A surface made of short helices and the loops that follow them poses a particular chemical problem. Where glycine and alanine lie exposed, there is little side chain to grip, and any backbone a binder covers must give up its hydrogen bonds to water. The site considered here, on Ribonuclease 3 from Acidaminococcaceae, is such a surface, with both acidic and basic side chains nearby. The binder is a 122-residue nanobody. Nothing here is measured: every structure and every effect on binding is computed.

Target sequence: MKNSAGLTCCSEERKEQLKELCAGLGITMQHFELLNLALTHTSFAHETPHYPHNEHNERLEFLGDSVLGLIVSTYMFEHFPHFDEGRMTKLRAQVVCEASLYQCAKRIGLGDYLRMGNGELSSGGNKRPSILADAFEAVLGAYYLDQGFAAAQQYLLGLLEEEINAVCNGQLVMGDYKSMLQERLQHEAQYEIVYEMLDFEGPEHNRIFTSGVFINGMEYGSGKGRTKKESEQQAAREALERLKKEEPPQQ

Starting binder: EVQLVESGGGLVQPGGSLTLSCAASGFTFSDGLMAWYRQAPGKKRELVAGINSNDTTVYADSVKGRFTISRDNAKNSVYLQMNSLRAEDTAVYYCAANKLPGNFKEKHFDYWGQGTLVTVSS

Structure prediction before any mutation:
Amino acid sequence: MKNSAGLTCCSEERKEQLKELCAGLGITMQHFELLNLALTHTSFAHETPHYPHNEHNERLEFLGDSVLGLIVSTYMFEHFPHFDEGRMTKLRAQVVCEASLYQCAKRIGLGDYLRMGNGELSSGGNKRPSILADAFEAVLGAYYLDQGFAAAQQYLLGLLEEEINAVCNGQLVMGDYKSMLQERLQHEAQYEIVYEMLDFEGPEHNRIFTSGVFINGMEYGSGKGRTKKESEQQAAREALERLKKEEPPQQ
Amino acid sequence: EVQLVESGGGLVQPGGSLTLSCAASGFTFSDGLMAWYRQAPGKKRELVAGINSNDTTVYADSVKGRFTISRDNAKNSVYLQMNSLRAEDTAVYYCAANKLPGNFKEKHFDYWGQGTLVTVSS
């Protein structure tokens, strides 16, 4: 059964689950079918008998990416008037990268509300960084369509404002890169991941650590930080970027 | 150190009332979620009620209309008013909290109290 916008209607049970999510996020939705669409992975739409092939979250992700970029750009323009365009572009990229959005999605537990095919779910799809980051953008897109820009802006800044300021004030963006690297490798092949402190410099109260991450004995990244754990996170970030470049194109 | 301390549990007769309190220290949860869970003997721990930073609430169907969750951000505390108590409400009640908005699934709460026992019997 479809609503007046041509979307498949939510069951009453699903609608109650989505109301619980909205309550936890502190948002109000009028059209739960939009939120349901944002939480529907392509594997669900393709594997579910009689379900419309095109009712999945990819178009909402596309819209949400634009909304996200606009909200972050507007914030930076207003709160950091001395930044030039090049600096704003570089820092915005850190705020809206997959790792950052994955951390947001993981923090709010979006994986528990995703719909996906049985094969994708069995392989841990509800914890996969790309799927979670895409769903986060899609939810923002759905909320934007349902409640408008001001509501979407308030919602997103409630989640990201501290991170935007930390990035713009020269602090590191604290993603959970070590966890992302572990999950990526355990799903594709068995790997041994080892972090080693390679160096440190400076006085005890202002020490800079350098760590490397080794996958099966090969160094895949290195990073610096004011603590050993920060340096390991940056090493893991570099390793993830390298592994992404080594992936075959998805299309 | 973040700590959640429950109080107000005890023995009560069917049809009676109790108020549970949970005081948080070590961090201010004004932007996050607070919730009450309960675990009866031999059963899984279940959500009783939850409240977010804008006072939006959720309730388990079994307690809807009888229990009321509220929060006092100035005291960094959450309360559960339990009315019309029944024998099946007998359980250890746990306070749970998160620092940020999210969902009310058990595994997504970072902080838990030690629990307070509520016994409903004649």

Numbering runs sequentially along each chain, without an antibody scheme, and residues belong to the binder unless marked as the target's. At the start, CDR1 and CDR2 meet the target between its E20 and G26. CDR3 touches that stretch too, and reaches across to target R107 through Y113. Each variant is compared with the parent sequence, meaning the best design so far.

Were the binder to take on H108->Y, the predicted result would be an improvement in binding. In CDR3, H108 rests against target G109 and hydrogen-bonds to target D112. Tyrosine does both and also packs against that aspartate, although N103 loses contacts with target G109 and Y113. The added packing may explain the gain. Y108 enters the parent sequence.

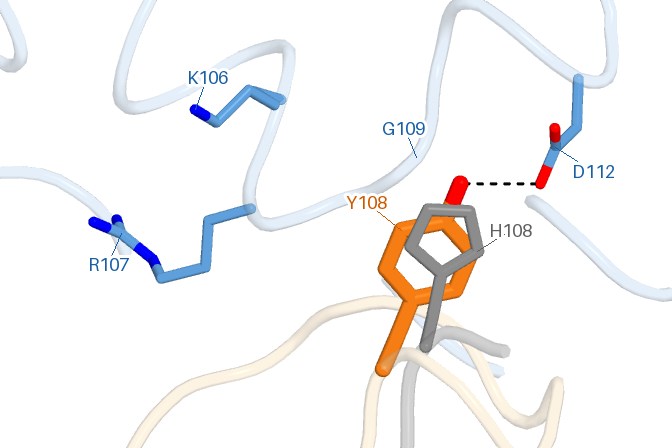
H108->Y near target G109 and D112, with the old side chain gray, the new one orange and target residues blue. Only one of the repeated predictions is pictured each time, with dashes for its possible hydrogen bonds; the discussion ignores those that don't recur across predictions.

Once Y108->S is in the sequence, affinity is expected to be lower. The variant cannot be placed reliably on the target, so its contacts are unknown. Serine retains a hydroxyl but is probably too short to cover the surface that tyrosine does. Y108 stays.

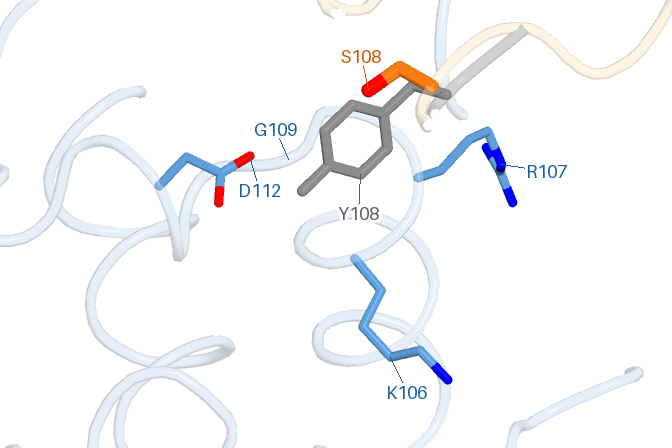
Y108->S near target R107, G109 and D112.

The pair T56->Y and L100->D is predicted to bind far more loosely than the parent sequence. T56 in CDR2 lies against target A23, and L100 in CDR3 against target R107; no dependable structure emerges for their replacements. Tyrosine may crowd the helix, or aspartate may be costly to strip of water, but the two effects cannot be separated. Neither is kept.

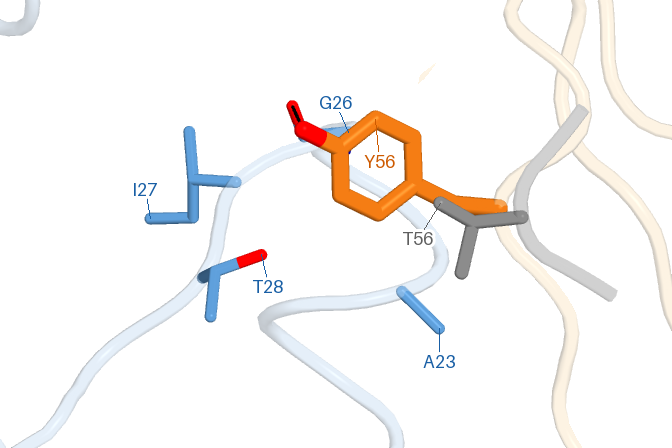
T56->Y near target A23, G26, I27 and T28.

Taken together, L33->H and G102->Y appear to disfavor modelled binding strongly. L33 in CDR1 covers target G24, while G102 in CDR3 makes backbone-to-backbone hydrogen bonds with target G24 and L25. Backbones this close plausibly leave no room for a ring, though the variant's placement is uncertain and the more polar histidine may contribute. The parent sequence stands.

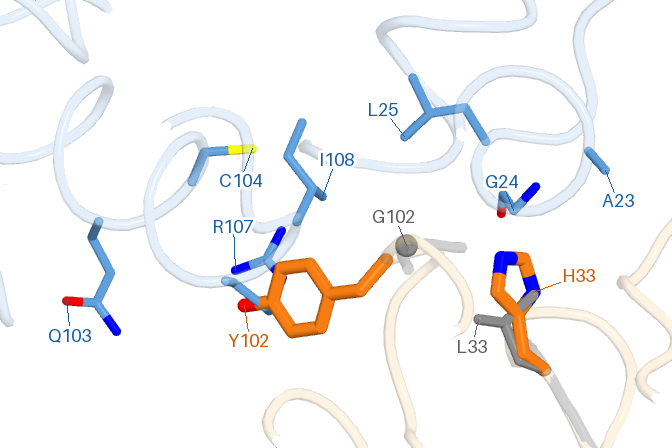
G102->Y and L33->H, overlaid on the earlier design's pose, near target G24, L25, R107 and I108.

Following D31->I and N103->S, the computed complex shows improved binding. Position 31 in CDR1 has no persistent target contact before or after. In CDR3, N103 hydrogen-bonds to the backbone of target I108, and S103 does so through its own backbone. Elsewhere, N52 moves its hydrogen bond from target A23 to G24 and touches target G26, V58 meets target E20, and G102 loses its bond to target L25. The smaller serine may let the binder settle differently, but neither substitution is tested alone. Both carry forward.

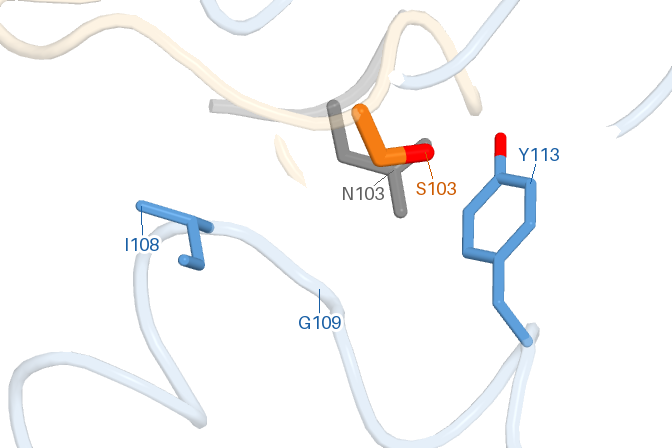
N103->S near target I108, G109 and Y113, with the old binder overlaid on the new pose.

The predicted effect of G102->I with K107->N is that binding gets much weaker. In the parent sequence, G102 bonds to the backbone of target G24, and K107, also in CDR3, forms a salt bridge with target D112. The variant has no trustworthy bound arrangement. Losing the charge could matter, but a second large loss involving bulk at 102 suggests crowding there. Both substitutions are dropped.

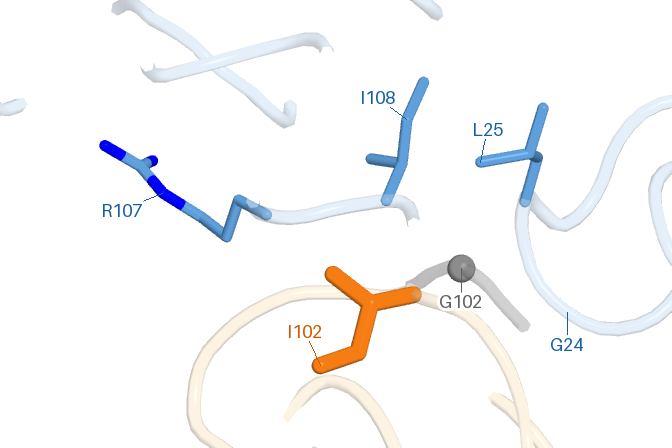
G102->I near target G24, L25, R107 and I108.

Were the binder to take on L100->H and F104->S, the expected result would be a large loss of binding. These CDR3 residues supply nonpolar contact, L100 with target R107 and F104 with target A23 and G24. An aromatic ring suits the flat patch that alanine and glycine leave on a helix, and serine probably cannot cover it. With the new geometry unresolved, either substitution could be responsible, and neither is retained.

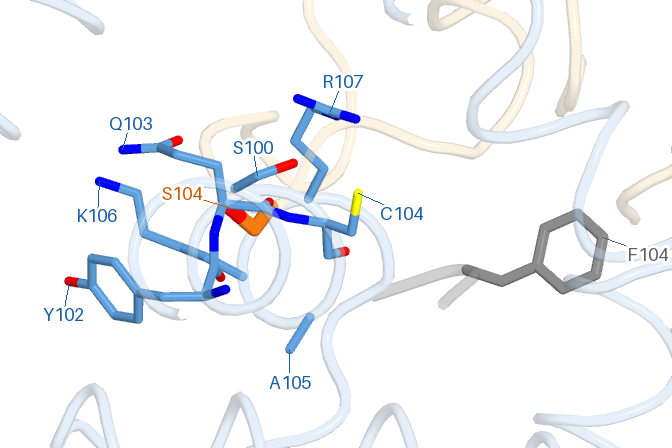
F104->S, overlaid on the earlier design's pose, with target S100 and Y102 through R107.

Once N52->I and K99->R are in the sequence, predicted affinity is much lower. N52 in CDR2 hydrogen-bonds to the backbone of target G24 and touches target G26, while K99 in CDR3 pairs with target E162. The new contacts cannot be established. Isoleucine has no side-chain hydrogen bond to offer, whereas arginine preserves the charge, so position 52 is the likelier cause, though unproven. The parent sequence is unchanged.

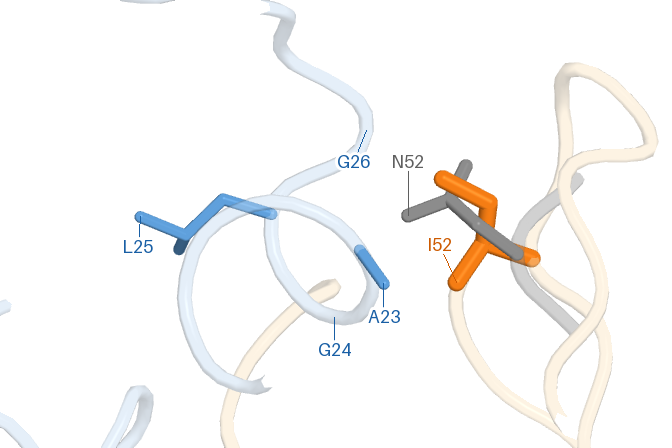
N52->I near target A23, G24, L25 and G26.

The pair S53->A and L100->R is predicted to bind more tightly than the parent sequence. Position 53 in CDR2 makes no lasting contact in either form. Where L100 simply leans on target R107, arginine forms salt bridges with target E162 and E163 and a hydrogen bond to the backbone of target L159. These gains plausibly outweigh having its positive charge near target R107. A salt bridge also appears between K64 and target E16. Both substitutions join the parent sequence.

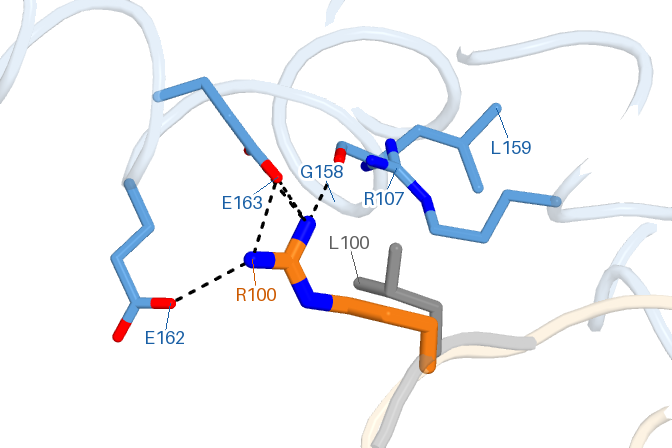
L100->R near target R107, L159, E162 and E163.

Taken as a pair, R100->E and K107->G appear to disfavor computed binding. E100 gains a salt bridge with target R107 but gives up arginine's links to target L159, E162 and E163, and G107 loses the bridge to target D112. Contacts made by T56, K99 and P101 also disappear, although S103 gains some. Pairing with the target's arginine seems a poor exchange for pairing with its glutamates, with the caveat that position 107 changes too. Neither substitution is kept.

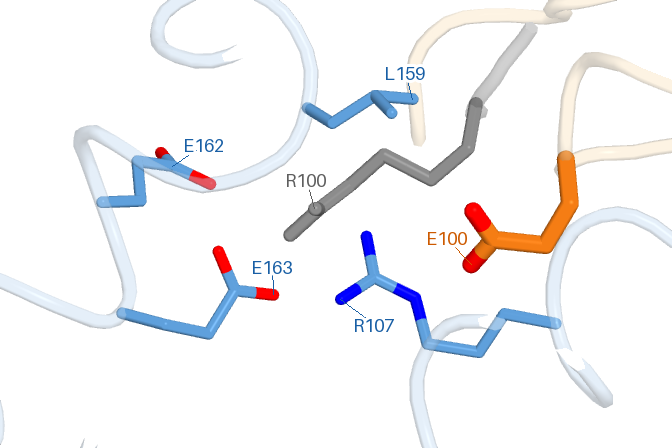
R100->E near target R107, L159, E162 and E163.

Following V58->N and S103->G, the modelled complex shows impaired binding. The direct contacts do not explain this: position 58 in CDR2 still touches target E20, and position 103 keeps its backbone bond to target I108. Elsewhere, K105 leaves target Y113, and D61 approaches the like-charged target E16. Those shifts, or the extra flexibility of glycine, may be the cost. V58 and S103 remain.

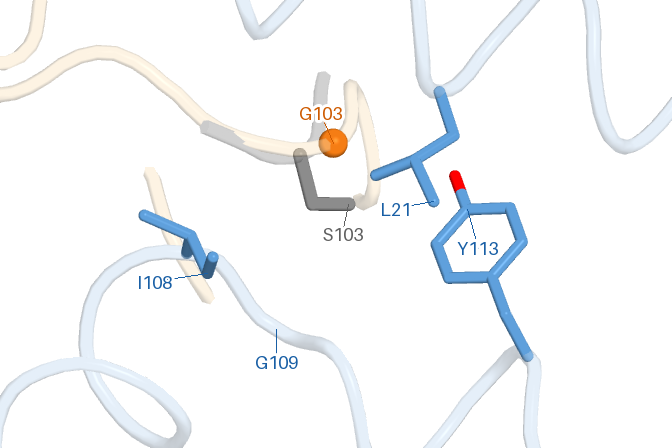
S103->G near target L21, I108, G109 and Y113.

The expected effect of S103->F with Y108->F is that binding gets far weaker. S103 sits close to the backbone of target I108, where a phenyl ring may not fit. F108 lacks the hydroxyl that tyrosine can offer target D112. No reliable complex is available to distinguish these explanations, and the variant is set aside.

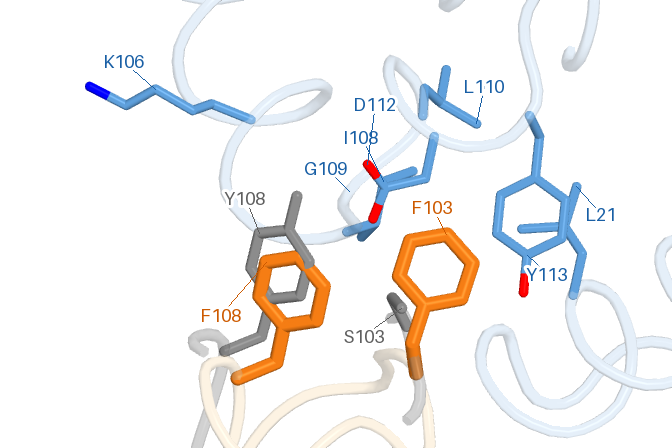
S103->F and Y108->F near target I108, G109, D112 and Y113.

Were the binder to take on N54->Y and K105->G, the predicted result would be a severe loss of binding. N54 in CDR2 touches target G26 and hydrogen-bonds to its backbone, whereas tyrosine only grazes target Q154. K105 in CDR3 lies along target D112 and Y113, contact that glycine does not maintain. N52 and T56 also lose hydrogen bonds to the target backbone. Both loops seem to lose their hold, and neither substitution carries forward.

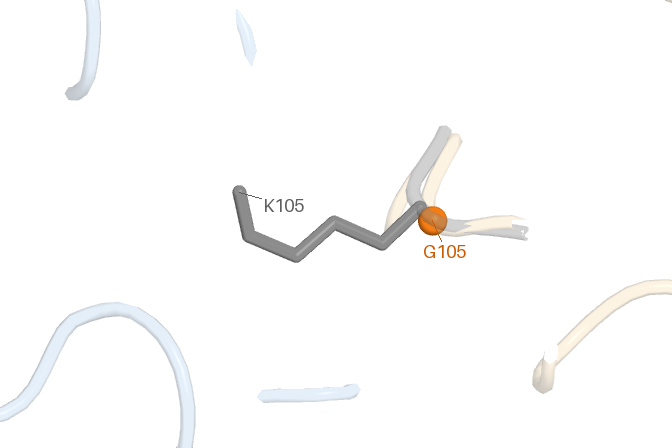
K105->G, with the old binder overlaid on the new pose and no target residue near enough to draw.

Once K107->E and Y108->V are in the sequence, predicted affinity is higher. The contacts account for this poorly. E107 replaces a salt bridge to target D112 with a like-charge approach, and N52, N54 and T56 lose hydrogen bonds to the target backbone. V108 gives up tyrosine's contacts with target G109 and D112 to pack against target I108, while S103 adds a hydrogen bond to target I108 and contact with target Y113. Better nonpolar packing and a closer fit at 103 may outweigh the losses. Both substitutions are kept.

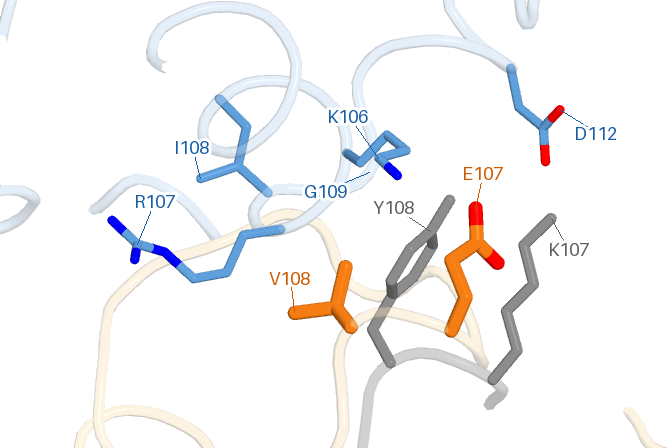
Y108->V and K107->E near target R107, I108, G109 and D112.

The pair R100->E and S103->L is predicted to bind far more loosely than the parent sequence. Glutamate reverses the charge facing target E162 and E163. Leucine adds bulk and removes a hydroxyl where serine bonds to the backbone of target I108 and G109. The variant's position on the target is uncertain, but both explanations agree with earlier results at these positions. It is not carried forward.

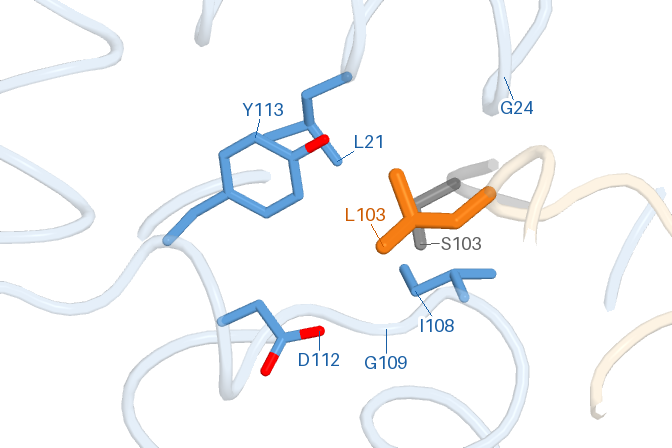
S103->L near target I108, G109, D112 and Y113.

The best design is therefore the variant that introduces E107 and V108. It differs from the start by D31->I, S53->A, L100->R, N103->S, K107->E and H108->V, and is predicted to bind far better, with a confidently modelled interface.

Final binder: EVQLVESGGGLVQPGGSLTLSCAASGFTFSIGLMAWYRQAPGKKRELVAGINANDTTVYADSVKGRFTISRDNAKNSVYLQMNSLRAEDTAVYYCAANKRPGSFKEEVFDYWGQGTLVTVSS

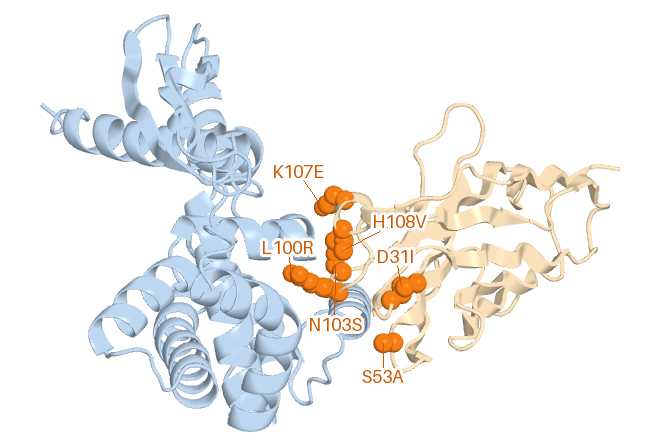
The whole final complex, with the target pale blue, the binder pale orange and side chains that differ from the start as orange spheres.

Against this target, the predictions favor a CDR3 that lies close to exposed backbone. That means glycine at 102, against target G24, and a small polar residue, serine, at 103, against target I108 and G109. They favor positive charge toward target E162 and E163, supplied by K99 and R100. Packing surrounds these contacts: L33 and F104 over target G24, P101 against target L25 and L159, K105 along target D112 and Y113, and a side chain such as valine or tyrosine at 108. In CDR2, the favored design retains compact polar residues at 52, 54 and 56, and valine at 58. A salt bridge from 107 appears dispensable, at least alongside V108.

The predictions disfavor serine at 108 and, on evidence from paired substitutions only, bulk at 102 or 103, acidic residues at 100, trimming F104 or K105, and large or nonpolar replacements for N52, N54 and T56.